The binder covers a patch of exposed strands, flanked by loops and helices, on a deazaflavin-dependent nitroreductase family oxidoreductase from a Deltaproteobacteria bacterium. All structures and binding effects described here come from computation, and none was measured in a laboratory.

Target sequence: MAKWRNVTRIHRAVYRLSGGRLGARLAGIPMLLLSTVGRKSGLRRTVPLAYLADGDDFVVVASNGGQEVDPAWWRNLQQDPQAQVQVGAQTLQAKARLASPAERARLWPLLTQANPAWAAYEKNTKRPIPVVVLGRTA

Starting minibinder, 69 residues: QTPRERMARLLERRFEEQYPGASPETREKFEDQKDELLNQFPFIRNEREREEALEFLFKVFKRTLEEEQ

A model of the two together, with the target as the first chain:
Amino acid sequence: MAKWRNVTRIHRAVYRLSGGRLGARLAGIPMLLLSTVGRKSGLRRTVPLAYLADGDDFVVVASNGGQEVDPAWWRNLQQDPQAQVQVGAQTLQAKARLASPAERARLWPLLTQANPAWAAYEKNTKRPIPVVVLGRTA
Amino acid sequence: QTPRERMARLLERRFEEQYPGASPETREKFEDQKDELLNQFPFIRNEREREEALEFLFKVFKRTLEEEQ
Repeated sequence: MAKWRNVTRIHRAVYRLSGGRLGARLAGIPMLLLSTVGRKSGLRRTVPLAYLADGDDFVVVASNGGQEVDPAWWRNLQQDPQAQVQVGAQTLQAKARLASPAERARLWPLLTQANPAWAAYEKNTKRPIPVVVLGRTA
Repeated sequence: QTPRERMARLLERRFEEQYPGASPETREKFEDQKDELLNQFPFIRNEREREEALEFLFKVFKRTLEEEQ
């Protein structure tokens, strides 16, 4: 019945002019779309994730909302680390890996500063929350 | 009655309004995207953030449907 509200002209103009440099954001947090191959189906599965840029890499957090099991997208990547990443207007191919302990120690404070929900999830779960690095492939 | 649960119901209602004949596969794709979004933002608290989340999720969902064609 009611028409869905459009993005304002100002927001559309900024996005178009930037060529997607500002990226898609939600509550000020930059977002990407991650596509993985489903372990069981073999079909592409796409989910939105908050991310941190680390040089040319994209860093995402497999928090699963604080649940005690890994999210499907991380389990998919453990079987096949090839992924597609959409950031703003760009589509990139990437290879996923778990952050090393040294990388995690460096990245975790930055990640929780950007999204405090992850700190809350860490406190409330026994599962070590994976920090996943999406490295652009050649 | 948590903020997450209220937002989930809002997103689900909007999905049924826009895609009432959606296949089970299409519904699963929406549910995956909705669940992950809400995992990133468990405390959507005000009208502005709710509107942003609606706009974002449905833009993402439309993009994924378009890419499948």

The binder's second helix lies along target residues Arg45 to Ala50. The following loop sets binder Phe41 among target Leu26, Ala27, Ile29 and Met31, and the third helix adds nonpolar contacts. Each design mutates the current lead, initially this starting binder, and is ranked against it.

## Charged side chains

How does Glu12Asp + Glu25Arg + Lys59Arg fare? It ranks about level, so the lead stays. Binder positions 12 and 59 have no stable target contact before or after, and position 25 still only grazes target Leu43.

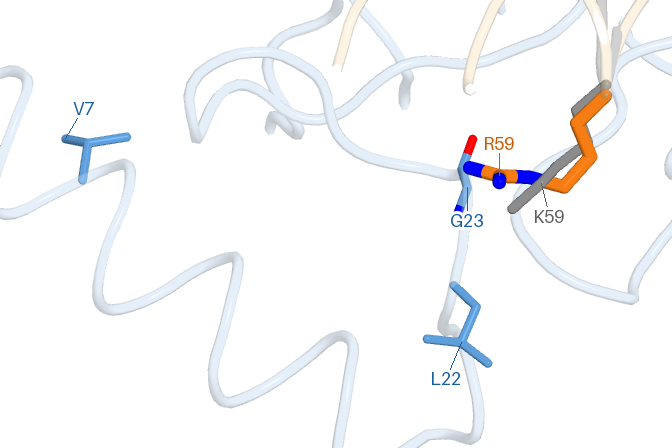
Lys59Arg is shown with target Val7, Leu22 and Gly23, with the old side chain gray, the new one orange and target residues blue. Here and below, any dashes link polar atoms that lie close in one sampled model; the discussion ignores those that don't recur across predictions.

## The second and third helices

What follows from Asp32Glu + Glu36Leu + Leu38Phe + Glu52Met? The design ranks far lower, with no reliable placement on the target. In the lead, binder Asp32 forms a salt bridge with target Arg45, Glu36 lies against target Val47, Pro48 and Leu49, and Glu52 hydrogen-bonds to the target Ala27 backbone. Disturbing any of these could contribute.

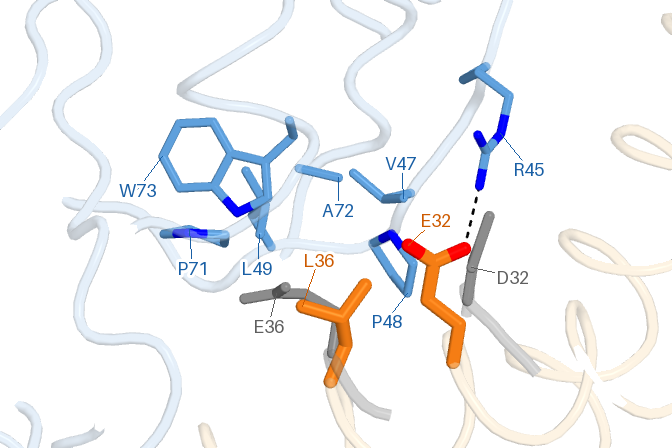
Glu36Leu and Asp32Glu appear with target Arg45, Val47, Pro48 and Leu49.

## Position 59

Where does Lys59Arg land alone? Lower than the lead. The arginine reaches target Tyr15, and binder Phe56 gains contact with target Gly23, so the contacts leave the drop unexplained.

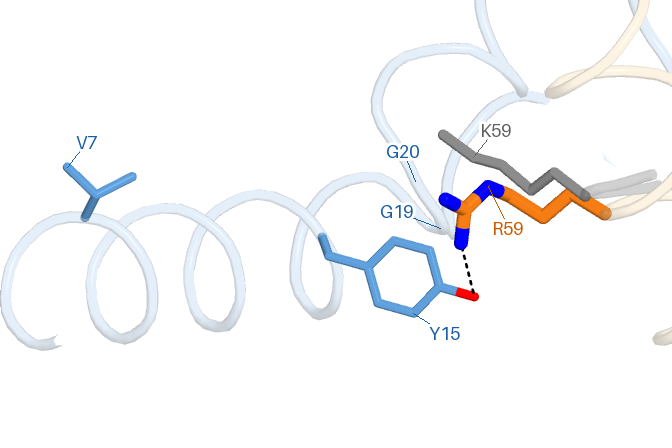
Lys59Arg is drawn near target Val7, Tyr15, Gly19 and Gly20.

## Helices and loop

How does Glu36Met + Phe41Leu + Glu52Arg compare? It ranks far lower. The binder shifts: Met36 keeps only target Val47, Leu41 loses target Ala27 and Met31, and Arg52 lacks the glutamate's backbone hydrogen bond. Leucine may be too small to replace the ring, though its effect is not isolated.

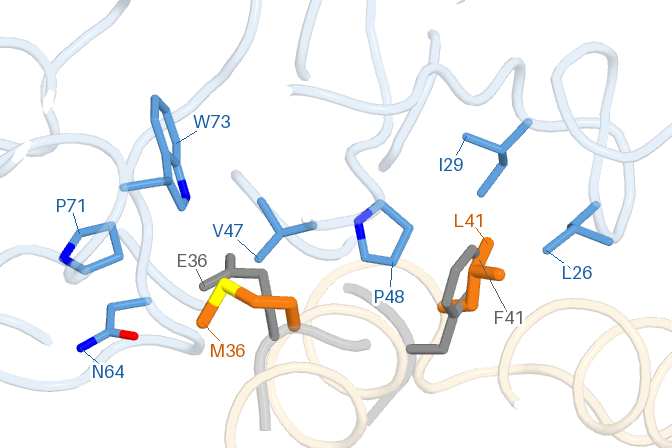
Glu36Met and Phe41Leu appear with target Leu26, Ile29, Val47 and Pro48.

## Aromatics around the loop

What about Leu38Tyr + Gln40Tyr + Pro42Trp + Glu67Ser? This ranks far lower, and its position is uncertain. The lead's Gln40 hydrogen-bonds with target Ala50 and Asn115, its Pro42 rests on target Ala117, and its Glu67 bonds to target Gln86. Three added rings may crowd the interface.

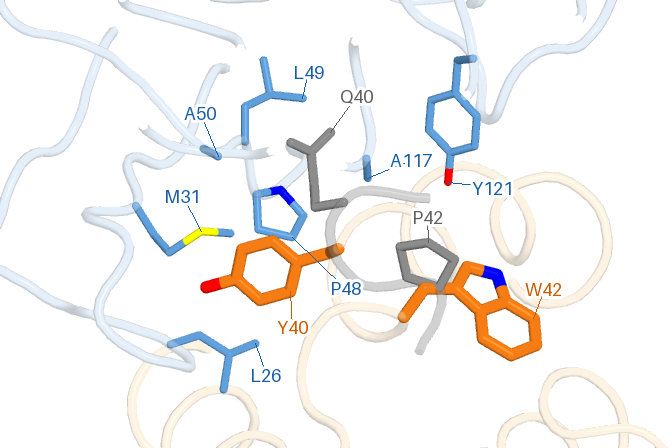
Gln40Tyr and Pro42Trp are overlaid on the earlier pose, near target Leu49, Ala50 and Ala117.

## Across three helices

Where does Glu12Asp + Gln18Glu + Glu25Arg + Leu54Val rank? Higher, and it becomes the current lead. None of the new side chains holds a target contact, and binder Glu52 loses its bond to target Ala27, so the interface offers no explanation. Gln18Glu and Leu54Val distinguish this from the first design, which also carried Lys59Arg, but neither is tested alone.

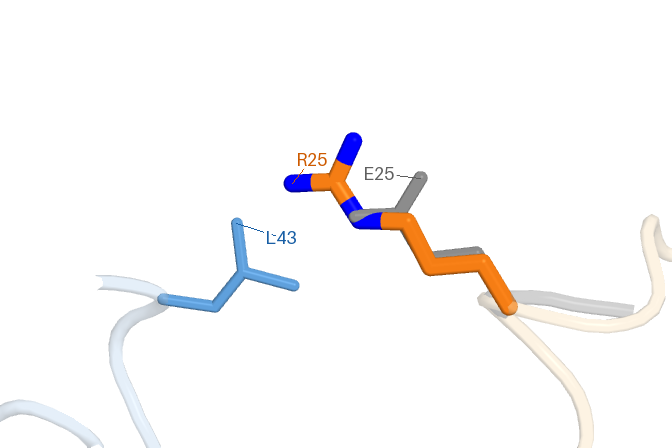
Glu25Arg is shown beside target Leu43.

## Position 57

What does Leu57Trp do? The ranking falls far lower. Leucine only brushes target Pro48, and tryptophan finds no lasting contact. The binder moves, separating its Glu36 from target Pro48 and its Phe41 from target Ala27. The bulky ring may disturb the binder's own helix packing.

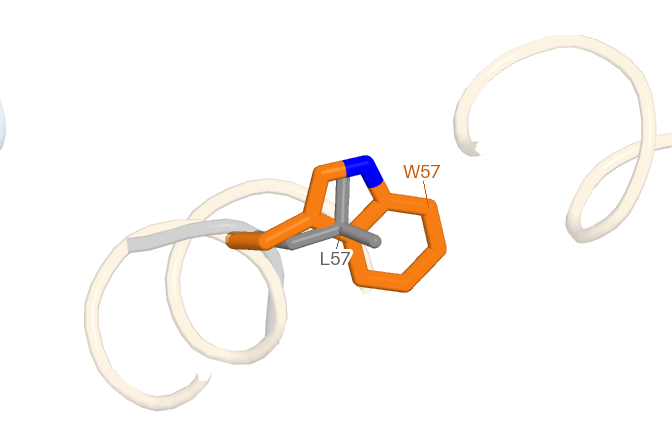
Leu57Trp is shown with the old binder overlaid on the new pose and no target residue close enough to draw.

## Loop and neighbors

How does Gln40Thr + Phe41Pro + Phe43Leu + Glu67Asp perform? It ranks far lower. In a shifted pose, binder Thr40 loses the bonds to target Ala50 and Asn115, Pro41 leaves the nonpolar patch, Leu43 trades target Ala117 for Ile29, and Asp67 misses target Gln86. Shorter side chains probably cannot reach the same partners, and proline also constrains the loop.

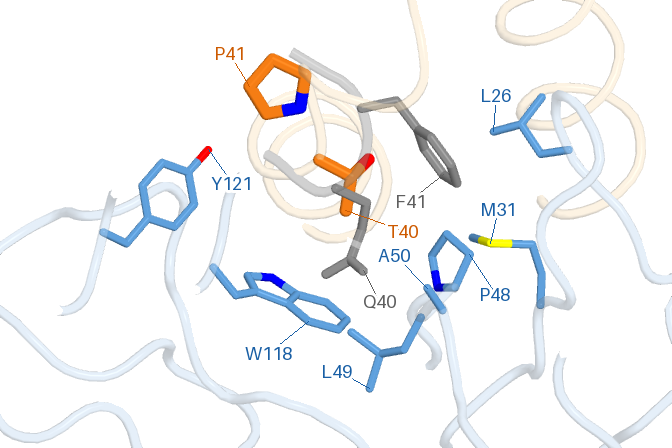
Phe41Pro and Gln40Thr appear with target Leu26, Met31, Ala50 and Tyr121.

## Position 7

What happens with Met7Leu? It ranks higher and is carried forward. Neither side chain in this first-helix position holds a target contact. Elsewhere, binder Gln40, Phe43 and Glu49 gain packing on target Leu49, Ala120 and Ala27, respectively, while binder Leu37 and Phe56 each lose a contact. An indirect effect through the binder's fold is plausible.

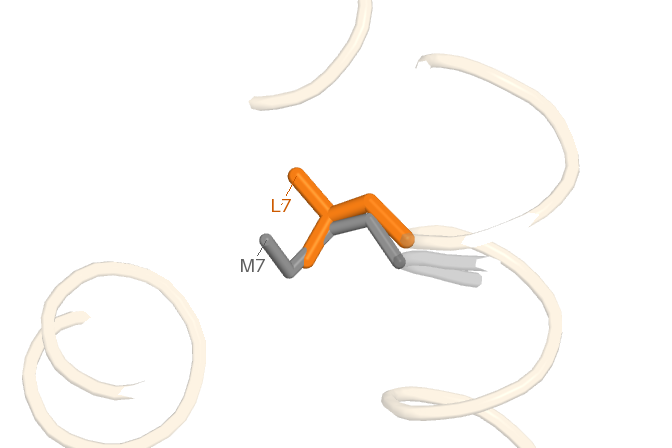
Met7Leu is shown with no target residue near enough to draw.

## Two isoleucines and an arginine

How does Lys29Ile + Leu37Ile + Lys59Arg compare? It ranks higher and takes over as lead. Binder Ile37 packs against target Pro48, where leucine only skimmed target Leu26. Arg59 meets target Leu22, while Ile29 makes no stable contact. Binder Arg25 and Gln40 gain hydrogen bonds to the target backbone at Arg44 and Pro48. A closer fit along the strand may help, but the credit belongs to the set, particularly since Lys59Arg alone ranked lower earlier.

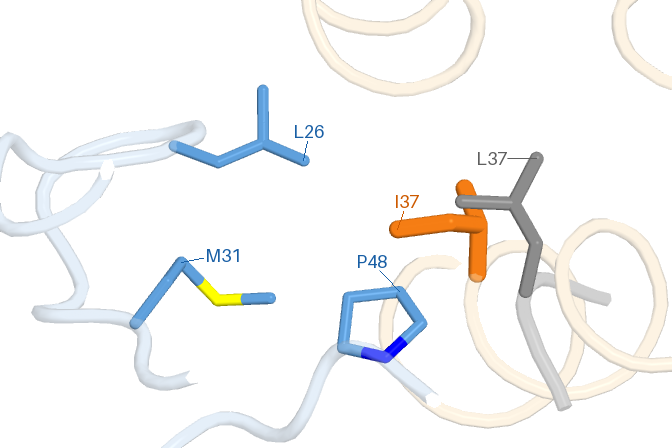
Leu37Ile is drawn with target Leu26, Met31 and Pro48.

## Positions 25, 41 and 42

What comes of Arg25Lys + Phe41Leu + Pro42Tyr? The design ranks far lower. Binder Lys25 loses arginine's contacts with target Leu43 and Arg44, and Leu41 retains only target Leu26, although Tyr42 adds target Tyr121. Leucine again covers less of the nonpolar patch, a possible contributor.

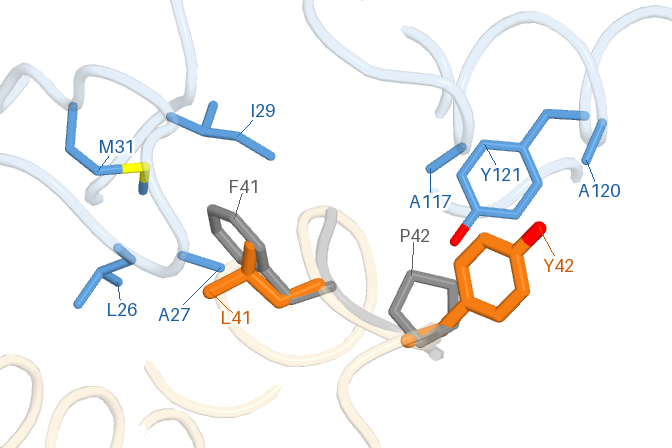
Phe41Leu and Pro42Tyr appear with target Leu26, Ile29, Met31, Ala117 and Tyr121.

## A hydroxyl at 41

Where does Phe41Tyr fall? It ranks lower. The ring still meets target Leu26, Ala27, Ile29 and Met31, so lost contacts do not explain it. Placing a polar hydroxyl in these nonpolar surroundings may be costly.

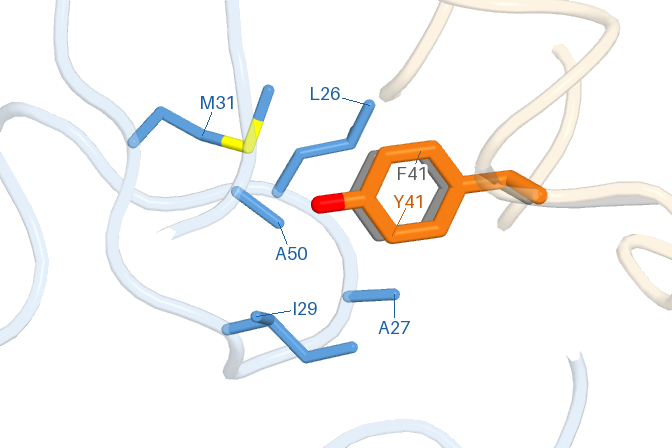
Phe41Tyr is shown among target Leu26, Ala27, Ile29, Met31 and Ala50.

## Leucines and tyrosines

How does Arg25Leu + Asp32Tyr + Gln40Leu + Arg59Tyr fare? It ranks far lower. Binder Leu25 and Leu40 lose their hydrogen bonds, Tyr32 replaces the salt bridge to target Arg45 with packing, and Tyr59 leaves target Leu22. As the binder shifts, Leu40 meets target Leu26 and Met31, while Phe41 loses most of its partners. Nonpolar contact seems a poor substitute for these polar links.

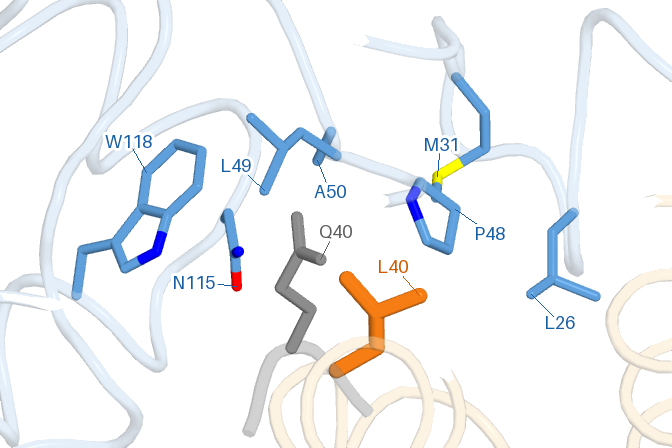
Gln40Leu is drawn with target Leu26, Met31, Pro48, Ala50 and Asn115.

## Four polar positions

What about Glu36Tyr + Gln40Ala + Glu52Arg + Arg63Glu? This ranks far lower, with no dependable binding pose. The lead's Glu36 hydrogen-bonds to target Trp73, and alanine cannot supply Gln40's side-chain bonds to the target backbone. These are likelier causes than binder positions 52 and 63, which only graze the target in the lead.

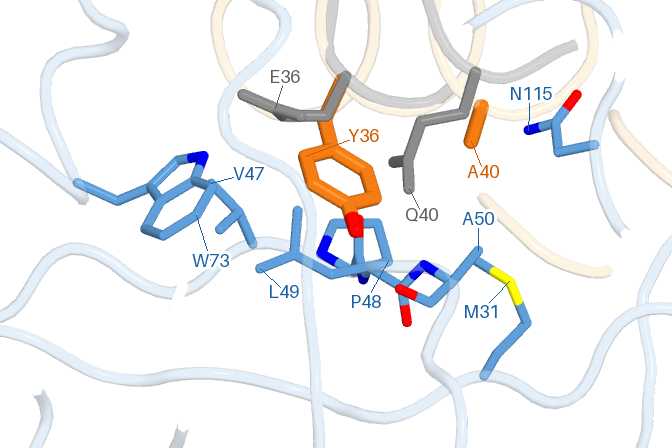
Glu36Tyr and Gln40Ala are overlaid on the earlier pose, near target Pro48, Ala50, Trp73 and Asn115.

## The N-terminus and second helix

How does Thr2Ser + Gln33His + Asn39Glu rank? Lower than the lead. Binder position 2 stays out of contact, His33 preserves the bond to the target Thr46 backbone, and Glu39 keeps target Gly65 and Tyr121 while adding Asn64. These contacts do not account for the decline.

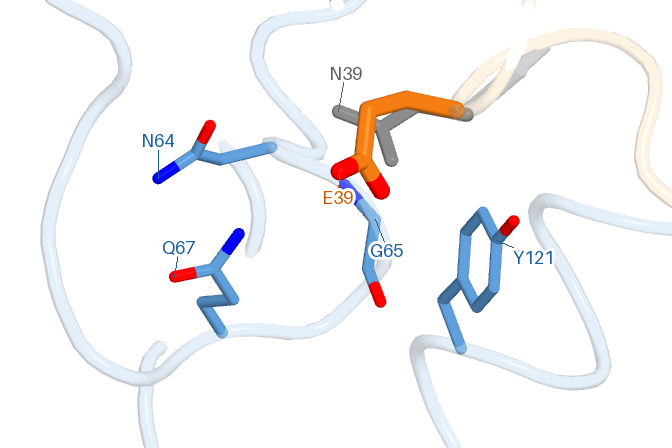
Asn39Glu appears with target Asn64, Gly65, Gln67 and Tyr121.

## Position 63

What does Arg63Tyr bring? It ranks about the same and is not kept. Arginine skims target Leu22, Leu33 and Gln86, whereas tyrosine packs against target Tyr15, Leu33 and Gln86 and hydrogen-bonds to the last. The extra contacts bring no clear predicted benefit.

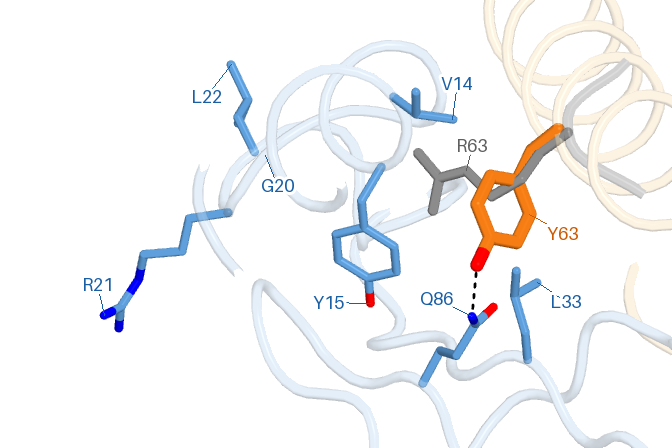
Arg63Tyr is shown with target Tyr15, Leu22, Leu33 and Gln86.

The best design overall carries Met7Leu + Glu12Asp + Gln18Glu + Glu25Arg + Lys29Ile + Leu37Ile + Leu54Val + Lys59Arg. It ranks far higher than the starting binder, with a confidently predicted interface.

Final sequence: QTPRERLARLLDRRFEEEYPGASPRTREIFEDQKDEILNQFPFIRNEREREEAVEFLFRVFKRTLEEEQ

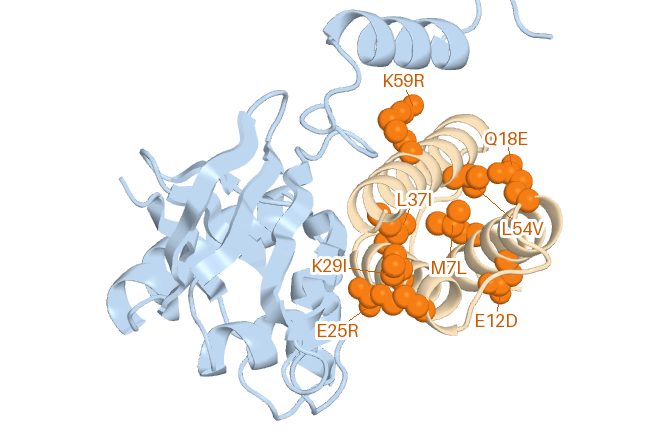
The final complex shows the target in pale blue, the binder in pale orange and side chains that differ from the start as orange spheres.

The predictions favor phenylalanine at binder position 41, against target Leu26, Ala27, Ile29 and Met31. Nonpolar support comes from binder Ile37, Ala53, Phe56 and Val60, with Pro42 and Phe43 on target Ala117.

Along the target strand, they favor polar partners: binder Arg25 for the Arg44 backbone, Asp32 for Arg45, Gln33 for the Thr46 backbone, and Gln40 for the Pro48 and Ala50 backbone. Binder Glu36 also reaches target Trp73. These preferences rest on combined mutations, so their individual weights are uncertain.

The predictions argue against tyrosine or smaller residues at binder position 41, tryptophan at 57, and exchanging the polar links for nonpolar bulk. They favor leucine over methionine at 7, away from the target, while added contacts alone do not reliably improve predicted binding.